Antibody variable-domain replacements against a Spo0A domain protein

The target was a sporulation initiation factor Spo0A domain protein from Thomasclavelia, and the sequence used may represent one domain of it. The site comprised helices and neighbouring loops, with charged side chains set among nonpolar ones.

Target sequence: MNREFSIVILPKDQMIEKNSRDKNIFIMKRLYEIFLSIGAPNHLNGFGYLVSAIKRSCSDIEILTEITKELYPSVAREYSTTSSRVEQSIRHIIKVIWSNGNLVELEKMFGYRAKHRPCNSEFISMVTDRLLSEYKIYNE

Starting antibody Fv: VH: QVQLVQSGAEVKKPGASVKVSCKAFGYHFRLYDSHWVRQAPGQGLEWVGWIKTKSGETNYAQKFQGRVTMTRDTSISTAYMELSRLRSDDTAVYYCARSRTYNDILDIWGQGTMVTVSS VL: DIQMTQSPSSVSASVGDRVTIACRASESIKSYLNWYQQRPGKAPQLLIYAASRLRSGVPSRFSGSGSGTDFTLTINSLQPEDFATYYCQQIYGDSLTFGGGTKLEIK

Folding the sequences together gives this model.
């Protein structure tokens, strides 16, 4: 769809805040839709940690180069827990998804999946890349 | 602009070594891994190996094991491939290419570096 | 290593033709197969990944199909810019081997 060329004059700071809020809303809606379709169990502690980790990665992709030093501690602070617990809980929910989840939907959504069950960073990167790619298309 | 820019052509004698560089532009180098692929004149593509940018872990095709060394310098977003004990059948264009850390899909390629090995 | 056999090694065709290129793996690679296009004097470019997924920006006249051991690349309504060499690559094994290539020439 061609982007509608409509001029709405807003102050610069309101335009920047609006664009950031729109991106976050899109990302979160799609992330929950993806997790529902692949069968991610929402009762596990790792569900919330993984959602937070992916949201943060979508906001700043560079955080994926510092997962242990920055990403896990940030999620841990949000949930009043430890980085070790965040790491372990994310690893666990990924294991459950690969064992009991909808692998057909995983392949369908990502187009390509890892030869093995992904580690935390690979899973987070894969979902982050999909969400940012979808947002780029949506925002065009 | 996302691109990979390789070092210039090399002419070497048999028994020498060559080191090819591949500098990344326009993307977060540490989020991608580097692959090397060669192509002898008039021939097909041959995978040489990959290096994981973050860990430095490497994986080489069997035929190059013991003669190839892949390295990277994340501070200048550059991958390297060194091939030692060169022979005339190592004459080829050497390409670098990138993939994401979770796949082996080569979505961006360098322009290639011609390496000629002759007496 | 997993051997990849492409056929034919070359094909002559005219603009507007439909061309099919085959790639066979020596063992099952599931859908872990990429297709690349290489124009004369240029680096290869990714066309298709995961056997059937088009890279963003690749024209819809390109399509890929297959799984397991037998794969095809199809070009519908051939255009002048499609005359190139096409390579498959499996990414299932530890060595990421290419097929021998298929050169597509103007008839």
């Amino acid at each position: 769809m061609n982007r509608e060329f409509s001029i709405v004059i807003l102050p610069k700071d309101q335009m920047i805040e609006k664009n950031s809020r729109d991106k976050n809303i899109f990302i979160m809606k799609r992330l929950y839709e993806i997790f529902l379709s692949i069968g991610a169990p929402n009762h596990l502690n790792g569900f919330g940690y993984l959602v937070s980790a992916i949201k943060r990665s979508c906001s700043d992709i560079e955080i994926l180069t510092e997962i242990t030093k920055e990403l896990y501690p940030s999620v841990a602070r949000e949930y009043s827990t430890t980085s070790s617990r965040v790491e372990q809980s994310i690893r666990h929910i990924i294991k459950v998804i690969w064992s009991n989840g909808n692998l057909v939907e995983l392949e369908k959504m990502f187009g390509y999946r890892a030869k093995h069950r992904p580690c935390n960073s690979e899973f987070i990167s894969m979902v982050t890349d999909r969400l940012l790619s979808e947002y780029k298309i949506y925002n065009e | 602009q996302v691109q990979l820019v390789q070092s210039g052509a090399e002419v070497k004698k048999p028994g020498a070594s060559v080191k090819v560089s591949c500098k990344a532009f326009g993307y977060h180098f540490r989020l991608y891994d580097s692959h090397w692929v060669r192509q002898a004149p008039g021939q097909g593509l041959e995978w040489v190996g990959w290096i994981k940018t973050k860990s430095g872990e490497t994986n080489y095709a069997q035929k190059f094991q013991g003669r190839v060394t892949m390295t990277r310098d994340t501070s200048i977003s550059t991958a390297y491939m060194e091939l030692s004990r060169l022979r005339s059948d190592d004459t080829a264009v050497y390409y670098c290419a990138r993939s994401r850390t979770y796949n082996d899909i080569l979505d961006i390629w360098g322009q290639g570096t011609m390496v000629t090995v002759s007496s | 290593d997993i051997q990849m056999t492409q056929s034919p090694s070359s094909v002559s065709a005219s603009v507007g033709d439909r061309v099919t290129i085959a790639c066979r793996a020596s063992e099952s690679i599931k859908s872990y197969l990429n297709w690349y296009q290489q124009r004369p004097g240029k680096a290869p470019q990714l066309l298709i990944y995961a056997a059937s997924r088009l890279r963003s920006g690749v024209p819809s006249r390109f399509s890929g199909s297959g799984s397991g051991t037998d794969f095809t690349l199809t070009i519908n309504s051939l255009q002048p810019e499609d005359f190139a060499t096409y390579y498959c690559q499996q990414i299932y094994g530890d060595s990421l081997t290419f097929g021998g290539g298929t050169k597509l020439e103007i008839k």

Residues were numbered sequentially along each chain shown. All structures and binding effects described here were computed predictions, and none was measured experimentally.

In the starting model, heavy-chain L31 in CDR-H1 rested on target L64 and T65, while heavy-chain R100 and Y102 in CDR-H3 met the helix carrying target D129. The light chain faced the target loop from G111 to K115. Each trial modified, and was compared with, the working design, meaning the best design up to that point.

1. Heavy-chain T101P was paired with light-chain L96R. The CDR-H3 threonine had grazed target E122, and the CDR-L3 leucine had made no stable target contact. Predicted binding was greatly reduced, and no reliable complex was obtained. Proline restricts the backbone and may have distorted CDR-H3, although the added charge could also have been responsible.

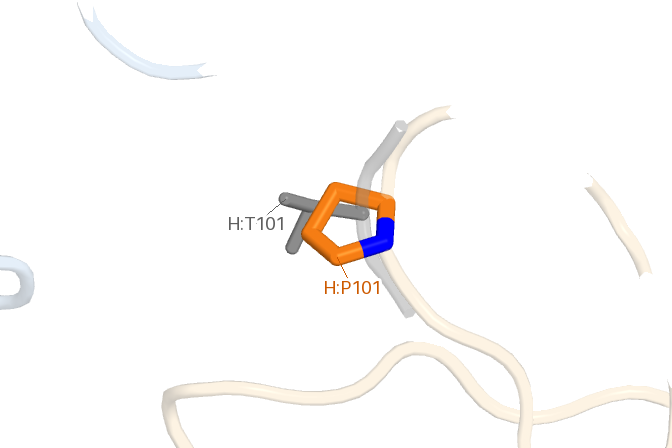
Heavy-chain T101P overlaid on the earlier pose, with the old side chain gray and the new one orange; target residues, blue in close-ups, were too distant to draw. Dashes in these pictures mark polar contacts in a single prediction; only those that persist from model to model count as bonds in the text.

2. Heavy-chain K54G and light-chain Y92W replaced a CDR-H2 lysine without a steady target partner and a CDR-L3 tyrosine that brushed target K115. The variant was predicted to bind much worse and could not be placed with confidence. The sparse original contacts did not explain this.

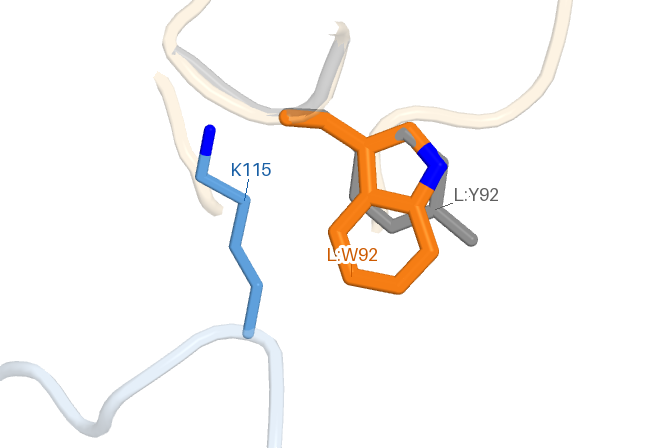
Light-chain Y92W overlaid on the earlier pose, with target K115.

3. Heavy-chain L31Y/R100L changed the leucine lying against target L64 and T65 and the arginine that formed a salt bridge with target D129. Predicted affinity was far lower, with an uncertain binding mode. Leucine cannot pair with a carboxylate, and the larger tyrosine may also have crowded its patch.

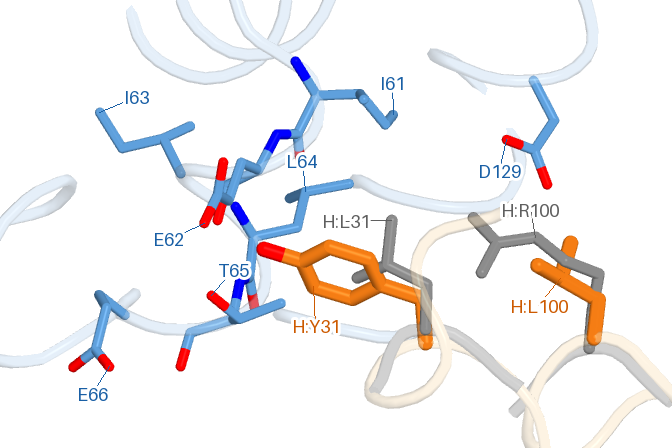
Heavy-chain L31Y/R100L overlaid on the earlier pose, with target I61 through E66 and D129.

4. Heavy-chain I105Y, at a CDR-H3 position lacking steady target contact, accompanied light-chain Y92I, at the fringe of target K115. Predicted binding was essentially unchanged, and the starting sequence remained the working design. The new tyrosine hydrogen-bonded to the backbone of target G111, while the isoleucine still only skimmed target K115. Any gain from that bond was apparently small or offset.

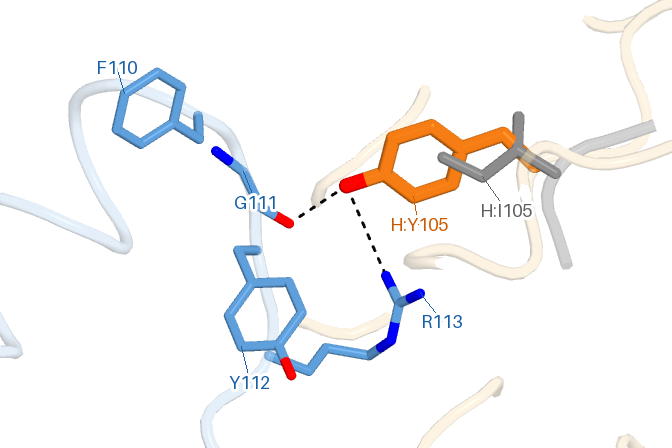
Heavy-chain I105Y with target F110 through R113.

5. Heavy-chain R100S and light-chain Y92R replaced the salt-bridge partner of target D129 and the tyrosine near target K115. The pair was predicted to be very harmful, and the model gave no dependable pose. Loss of the charge pair was a plausible cause, as was placing arginine near a target lysine.

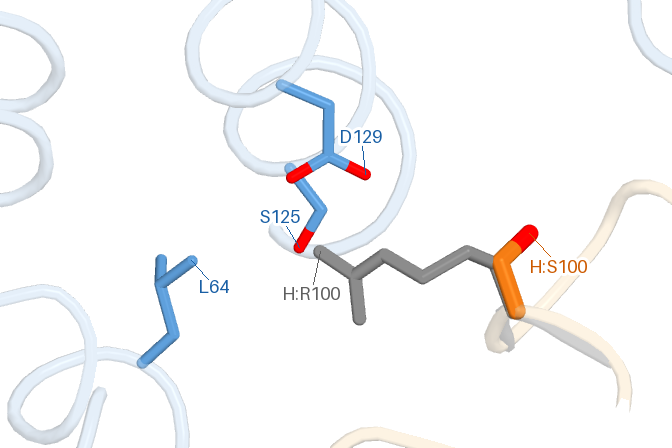
Heavy-chain R100S overlaid on the earlier pose, with target L64, S125 and D129.

6. Heavy-chain Y102T was combined with light-chain Y92R, again near target K115. Heavy-chain Y102 had lain across target E122, S125, M126 and D129, hydrogen-bonding to the last. Predicted binding was sharply reduced, leaving the complex poorly defined. Threonine was probably too short to cover this helical face, but its effect was not separated from that of the arginine.

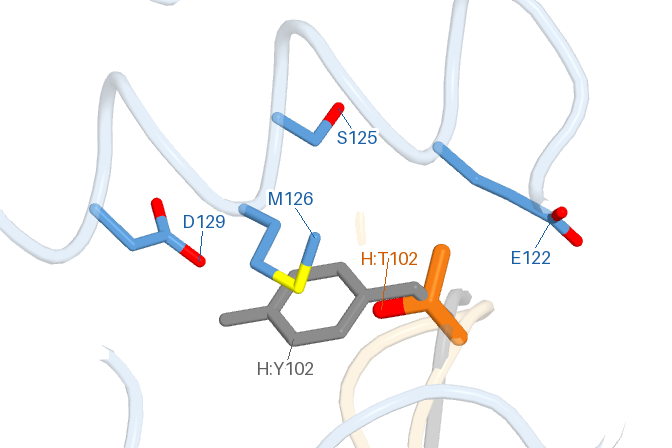
Heavy-chain Y102T overlaid on the earlier pose, with target E122, S125, M126 and D129.

7. Heavy-chain H28P/D104G altered a CDR-H1 histidine in marginal contact with target I61 and E62 and a CDR-H3 aspartate with no persistent target contact. This design was predicted to bind far worse, and its placement was uncertain. Proline and glycine both alter backbone preferences, so the loops may have changed shape.

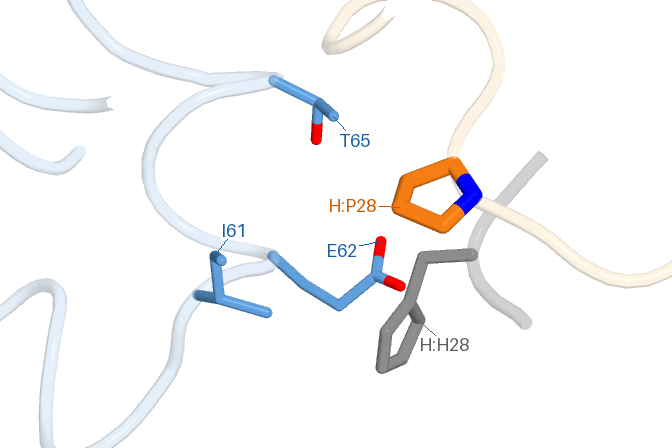
Heavy-chain H28P with target I61, E62 and T65.

8. Heavy-chain R30T/R100Y removed one arginine that lightly touched target T65 and E66 and another that paired with target D129. Predicted affinity was much lower, and no convincing pose emerged. Leucine, serine and tyrosine had now all fared poorly at heavy-chain position 100, suggesting a need for the salt bridge, although each had come with a second replacement.

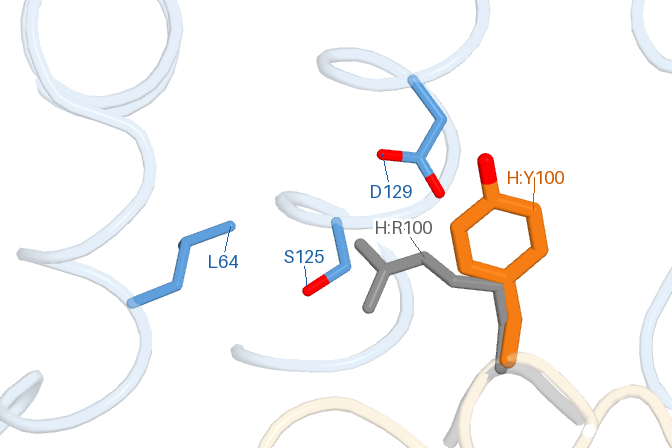
Heavy-chain R100Y overlaid on the earlier pose, with target L64, S125 and D129.

9. Light-chain K30R/S31I changed CDR-L1, where the lysine had sat near the similarly charged target R113 and the serine had lacked a steady target contact. Predicted binding was improved, and this became the working design. The arginine formed a salt bridge with target E107, though it stayed near target R113, and the isoleucine settled against target E107 and G111. Longer reach, added nonpolar surface or both may have helped.

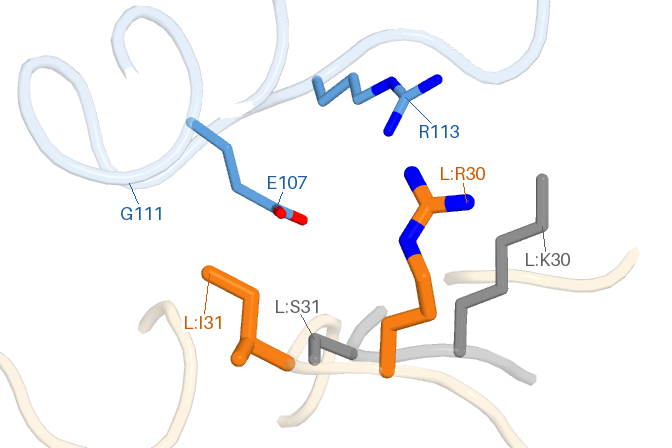
Light-chain K30R/S31I with target E107, G111 and R113.

10. Light-chain Y92V/G93H replaced residues that both made backbone hydrogen bonds to target K115 in the working design. The combination was predicted to be strongly harmful. Valine scarcely reached target K115, histidine had no stable contact, and light-chain I31 left target E107. New contacts, including a salt bridge from heavy-chain D104 to target R113, did not compensate. Glycine may have permitted a backbone shape needed beside target K115.

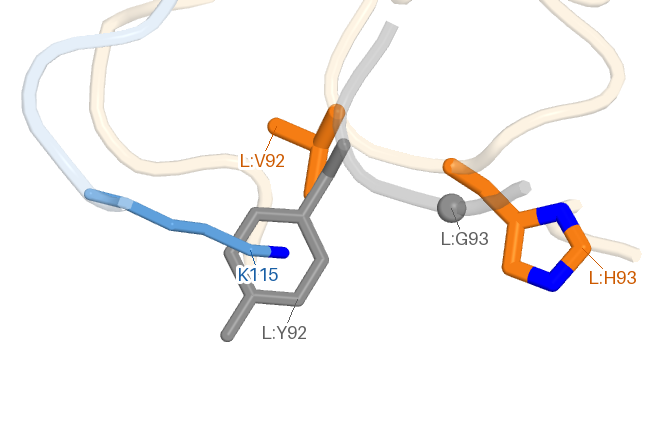
Light-chain Y92V/G93H with target K115.

11. Light-chain R30H/Y32T replaced the arginine paired with target E107 and a tyrosine that lay against target Y112 and R113, hydrogen-bonding to target E107 and the R113 backbone. The variant was predicted to bind worse. Histidine only grazed target E107, threonine kept just the packing against target R113, and light-chain R53 lost its packing against target G111. The shorter side chains probably could not span helix and loop.

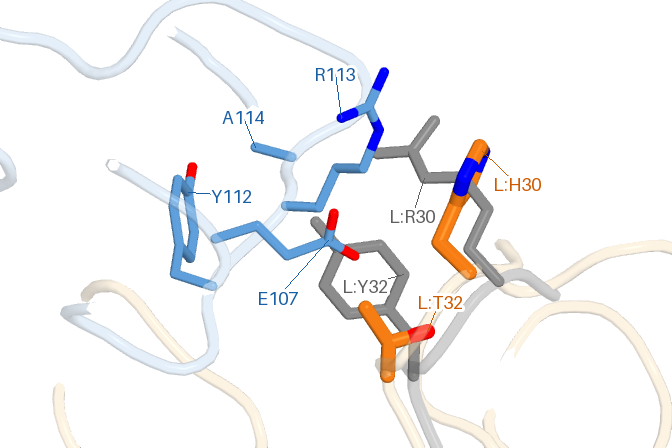
Light-chain R30H/Y32T with target E107, Y112, R113 and A114.

12. Heavy-chain T101I and light-chain I29V changed the threonine at the edge of target E122 and a CDR-L1 residue without steady target contact. Predicted affinity was higher, and both replacements entered the working design. The new isoleucine fitted against target S121, E122 and S125, whereas the valine gained no contact. Fuller coverage of the helix was the likelier explanation, though an indirect effect of valine remained possible.

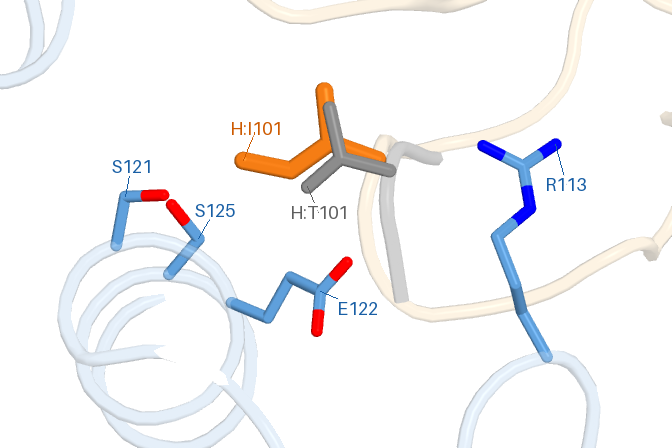
Heavy-chain T101I with target R113, S121, E122 and S125.

13. Heavy-chain K52R and light-chain R30S replaced a CDR-H2 lysine that just reached target E122 and the arginine bridged to target E107. Predicted binding was severely reduced, with no trustworthy pose. Serine could not have kept the salt bridge, and the bulkier arginine may also have fitted poorly.

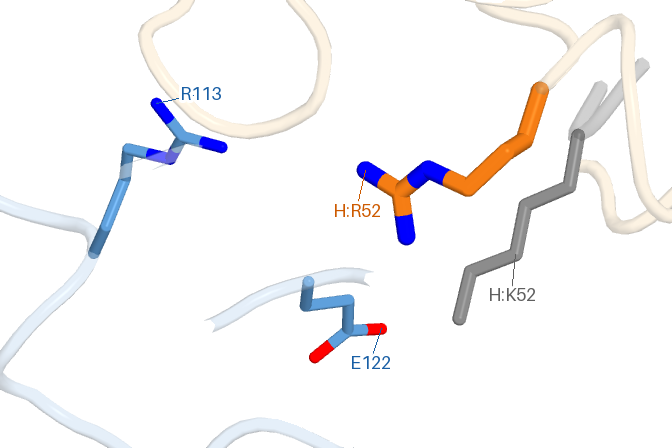
Heavy-chain K52R with target R113 and E122.

14. Heavy-chain L31S/K52D changed the leucine on target L64 and T65 and the lysine beside target E122. Much weaker binding was predicted, and the antibody could not be reliably positioned. Serine probably gave up nonpolar packing, while aspartate may have been repelled by target E122.

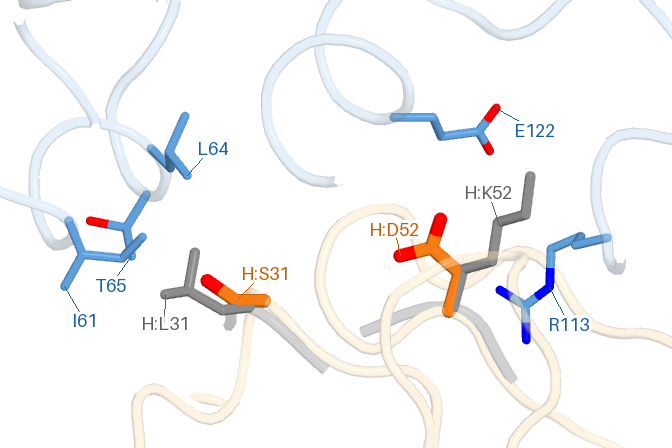
Heavy-chain L31S/K52D overlaid on the earlier pose, with target I61, L64, T65, R113 and E122.

15. Heavy-chain R30L/I101P replaced an arginine that by now lay against target T65 and paired with target E66, and the isoleucine covering target S121, E122 and S125. Predicted affinity was far lower. Leucine made no steady contact and proline only brushed target E122. Heavy-chain Y102 and N103 also lost their packing against target E122 and Y112, respectively, consistent with proline disturbing CDR-H3, although the lost salt bridge may have contributed.

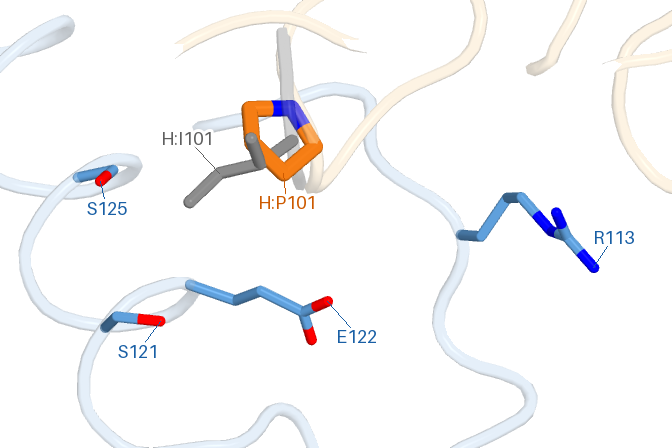
Heavy-chain I101P with target R113, S121, E122 and S125.

16. Heavy-chain R30K and light-chain Y92W replaced the arginine at target T65 and E66 and the tyrosine with a backbone hydrogen bond to target K115. The pair was predicted to be helpful and joined the working design. Lysine preserved the packing and salt bridge, while tryptophan kept the hydrogen bond and added packing against target K115. Its larger ring may have suited that lysine's aliphatic stem. The loss in trial 2 therefore probably reflected heavy-chain K54G or the earlier sequence background.

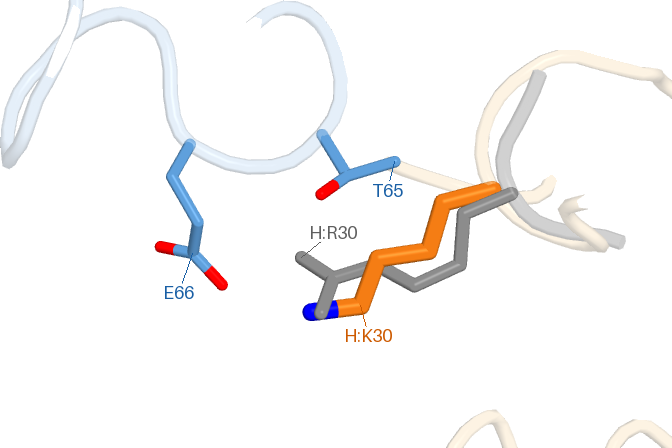
Heavy-chain R30K with target T65 and E66.

17. Heavy-chain H28T/I101T changed the histidine now resting on target E62 and the isoleucine on target S121, E122 and S125. Predicted binding was reduced. Heavy-chain T28 kept the packing and gained a hydrogen bond to target E62, but heavy-chain T101 barely reached target E122. The salt bridge from heavy-chain K30 to target E66 and a backbone hydrogen bond from heavy-chain Y102 to target Y112 were also lost. Together with trial 12, this suggested that isoleucine suited the helix better than threonine.

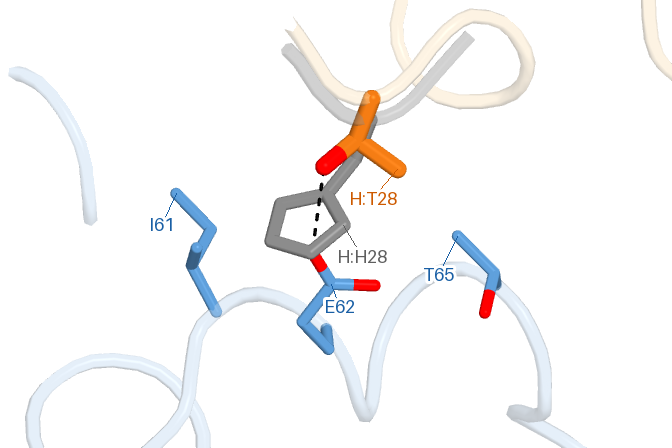
Heavy-chain H28T with target I61, E62 and T65.

The best design overall came from trial 16 and was predicted to bind far better than the start, with a confidently modelled interface. It carried heavy-chain R30K/T101I and light-chain I29V/K30R/S31I/Y92W.

Final antibody Fv: VH: QVQLVQSGAEVKKPGASVKVSCKAFGYHFKLYDSHWVRQAPGQGLEWVGWIKTKSGETNYAQKFQGRVTMTRDTSISTAYMELSRLRSDDTAVYYCARSRIYNDILDIWGQGTMVTVSS VL: DIQMTQSPSSVSASVGDRVTIACRASESVRIYLNWYQQRPGKAPQLLIYAASRLRSGVPSRFSGSGSGTDFTLTINSLQPEDFATYYCQQIWGDSLTFGGGTKLEIK

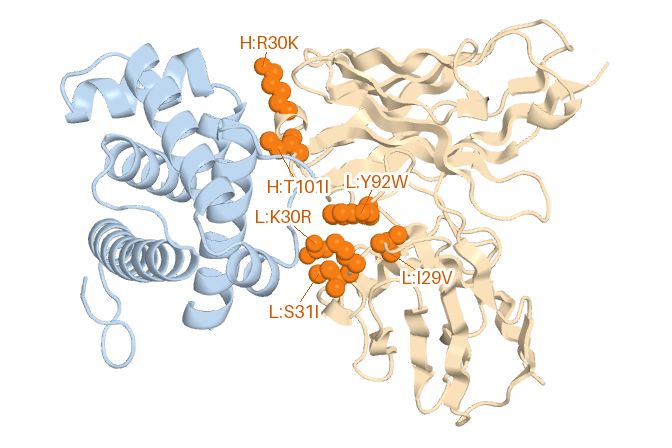
The whole final complex, with the target pale blue, the binder pale orange and side chains differing from the start as orange spheres.

Because replacements were made in pairs, preferences at single positions were inferences. On the target helix from S121 to D129, the predictions favored arginine at heavy-chain 100 to pair with target D129, a branched nonpolar side chain at heavy-chain 101, and tyrosine at heavy-chain 102 for both packing and hydrogen bonding. Nearby, they favored lysine at heavy-chain 52, which paired with target E122 in the final model, leucine at heavy-chain 31 against target I61, L64 and T65, and a positive charge at heavy-chain 30 facing target E66.

Along target E107 to K115, the predictions favored light-chain R30 for charge pairing, light-chain I31 for packing, aromatic rings at light-chain 32 and 92, and glycine at light-chain 93. They disfavored designs with proline at heavy-chain 28 or 101, glycine at heavy-chain 54 or 104, small residues in place of the packed tyrosines, or loss of the positive charges facing target carboxylates. An added hydrogen bond or salt bridge did not by itself ensure better predicted binding; the favored designs extended side-chain packing while keeping their existing charge pairs.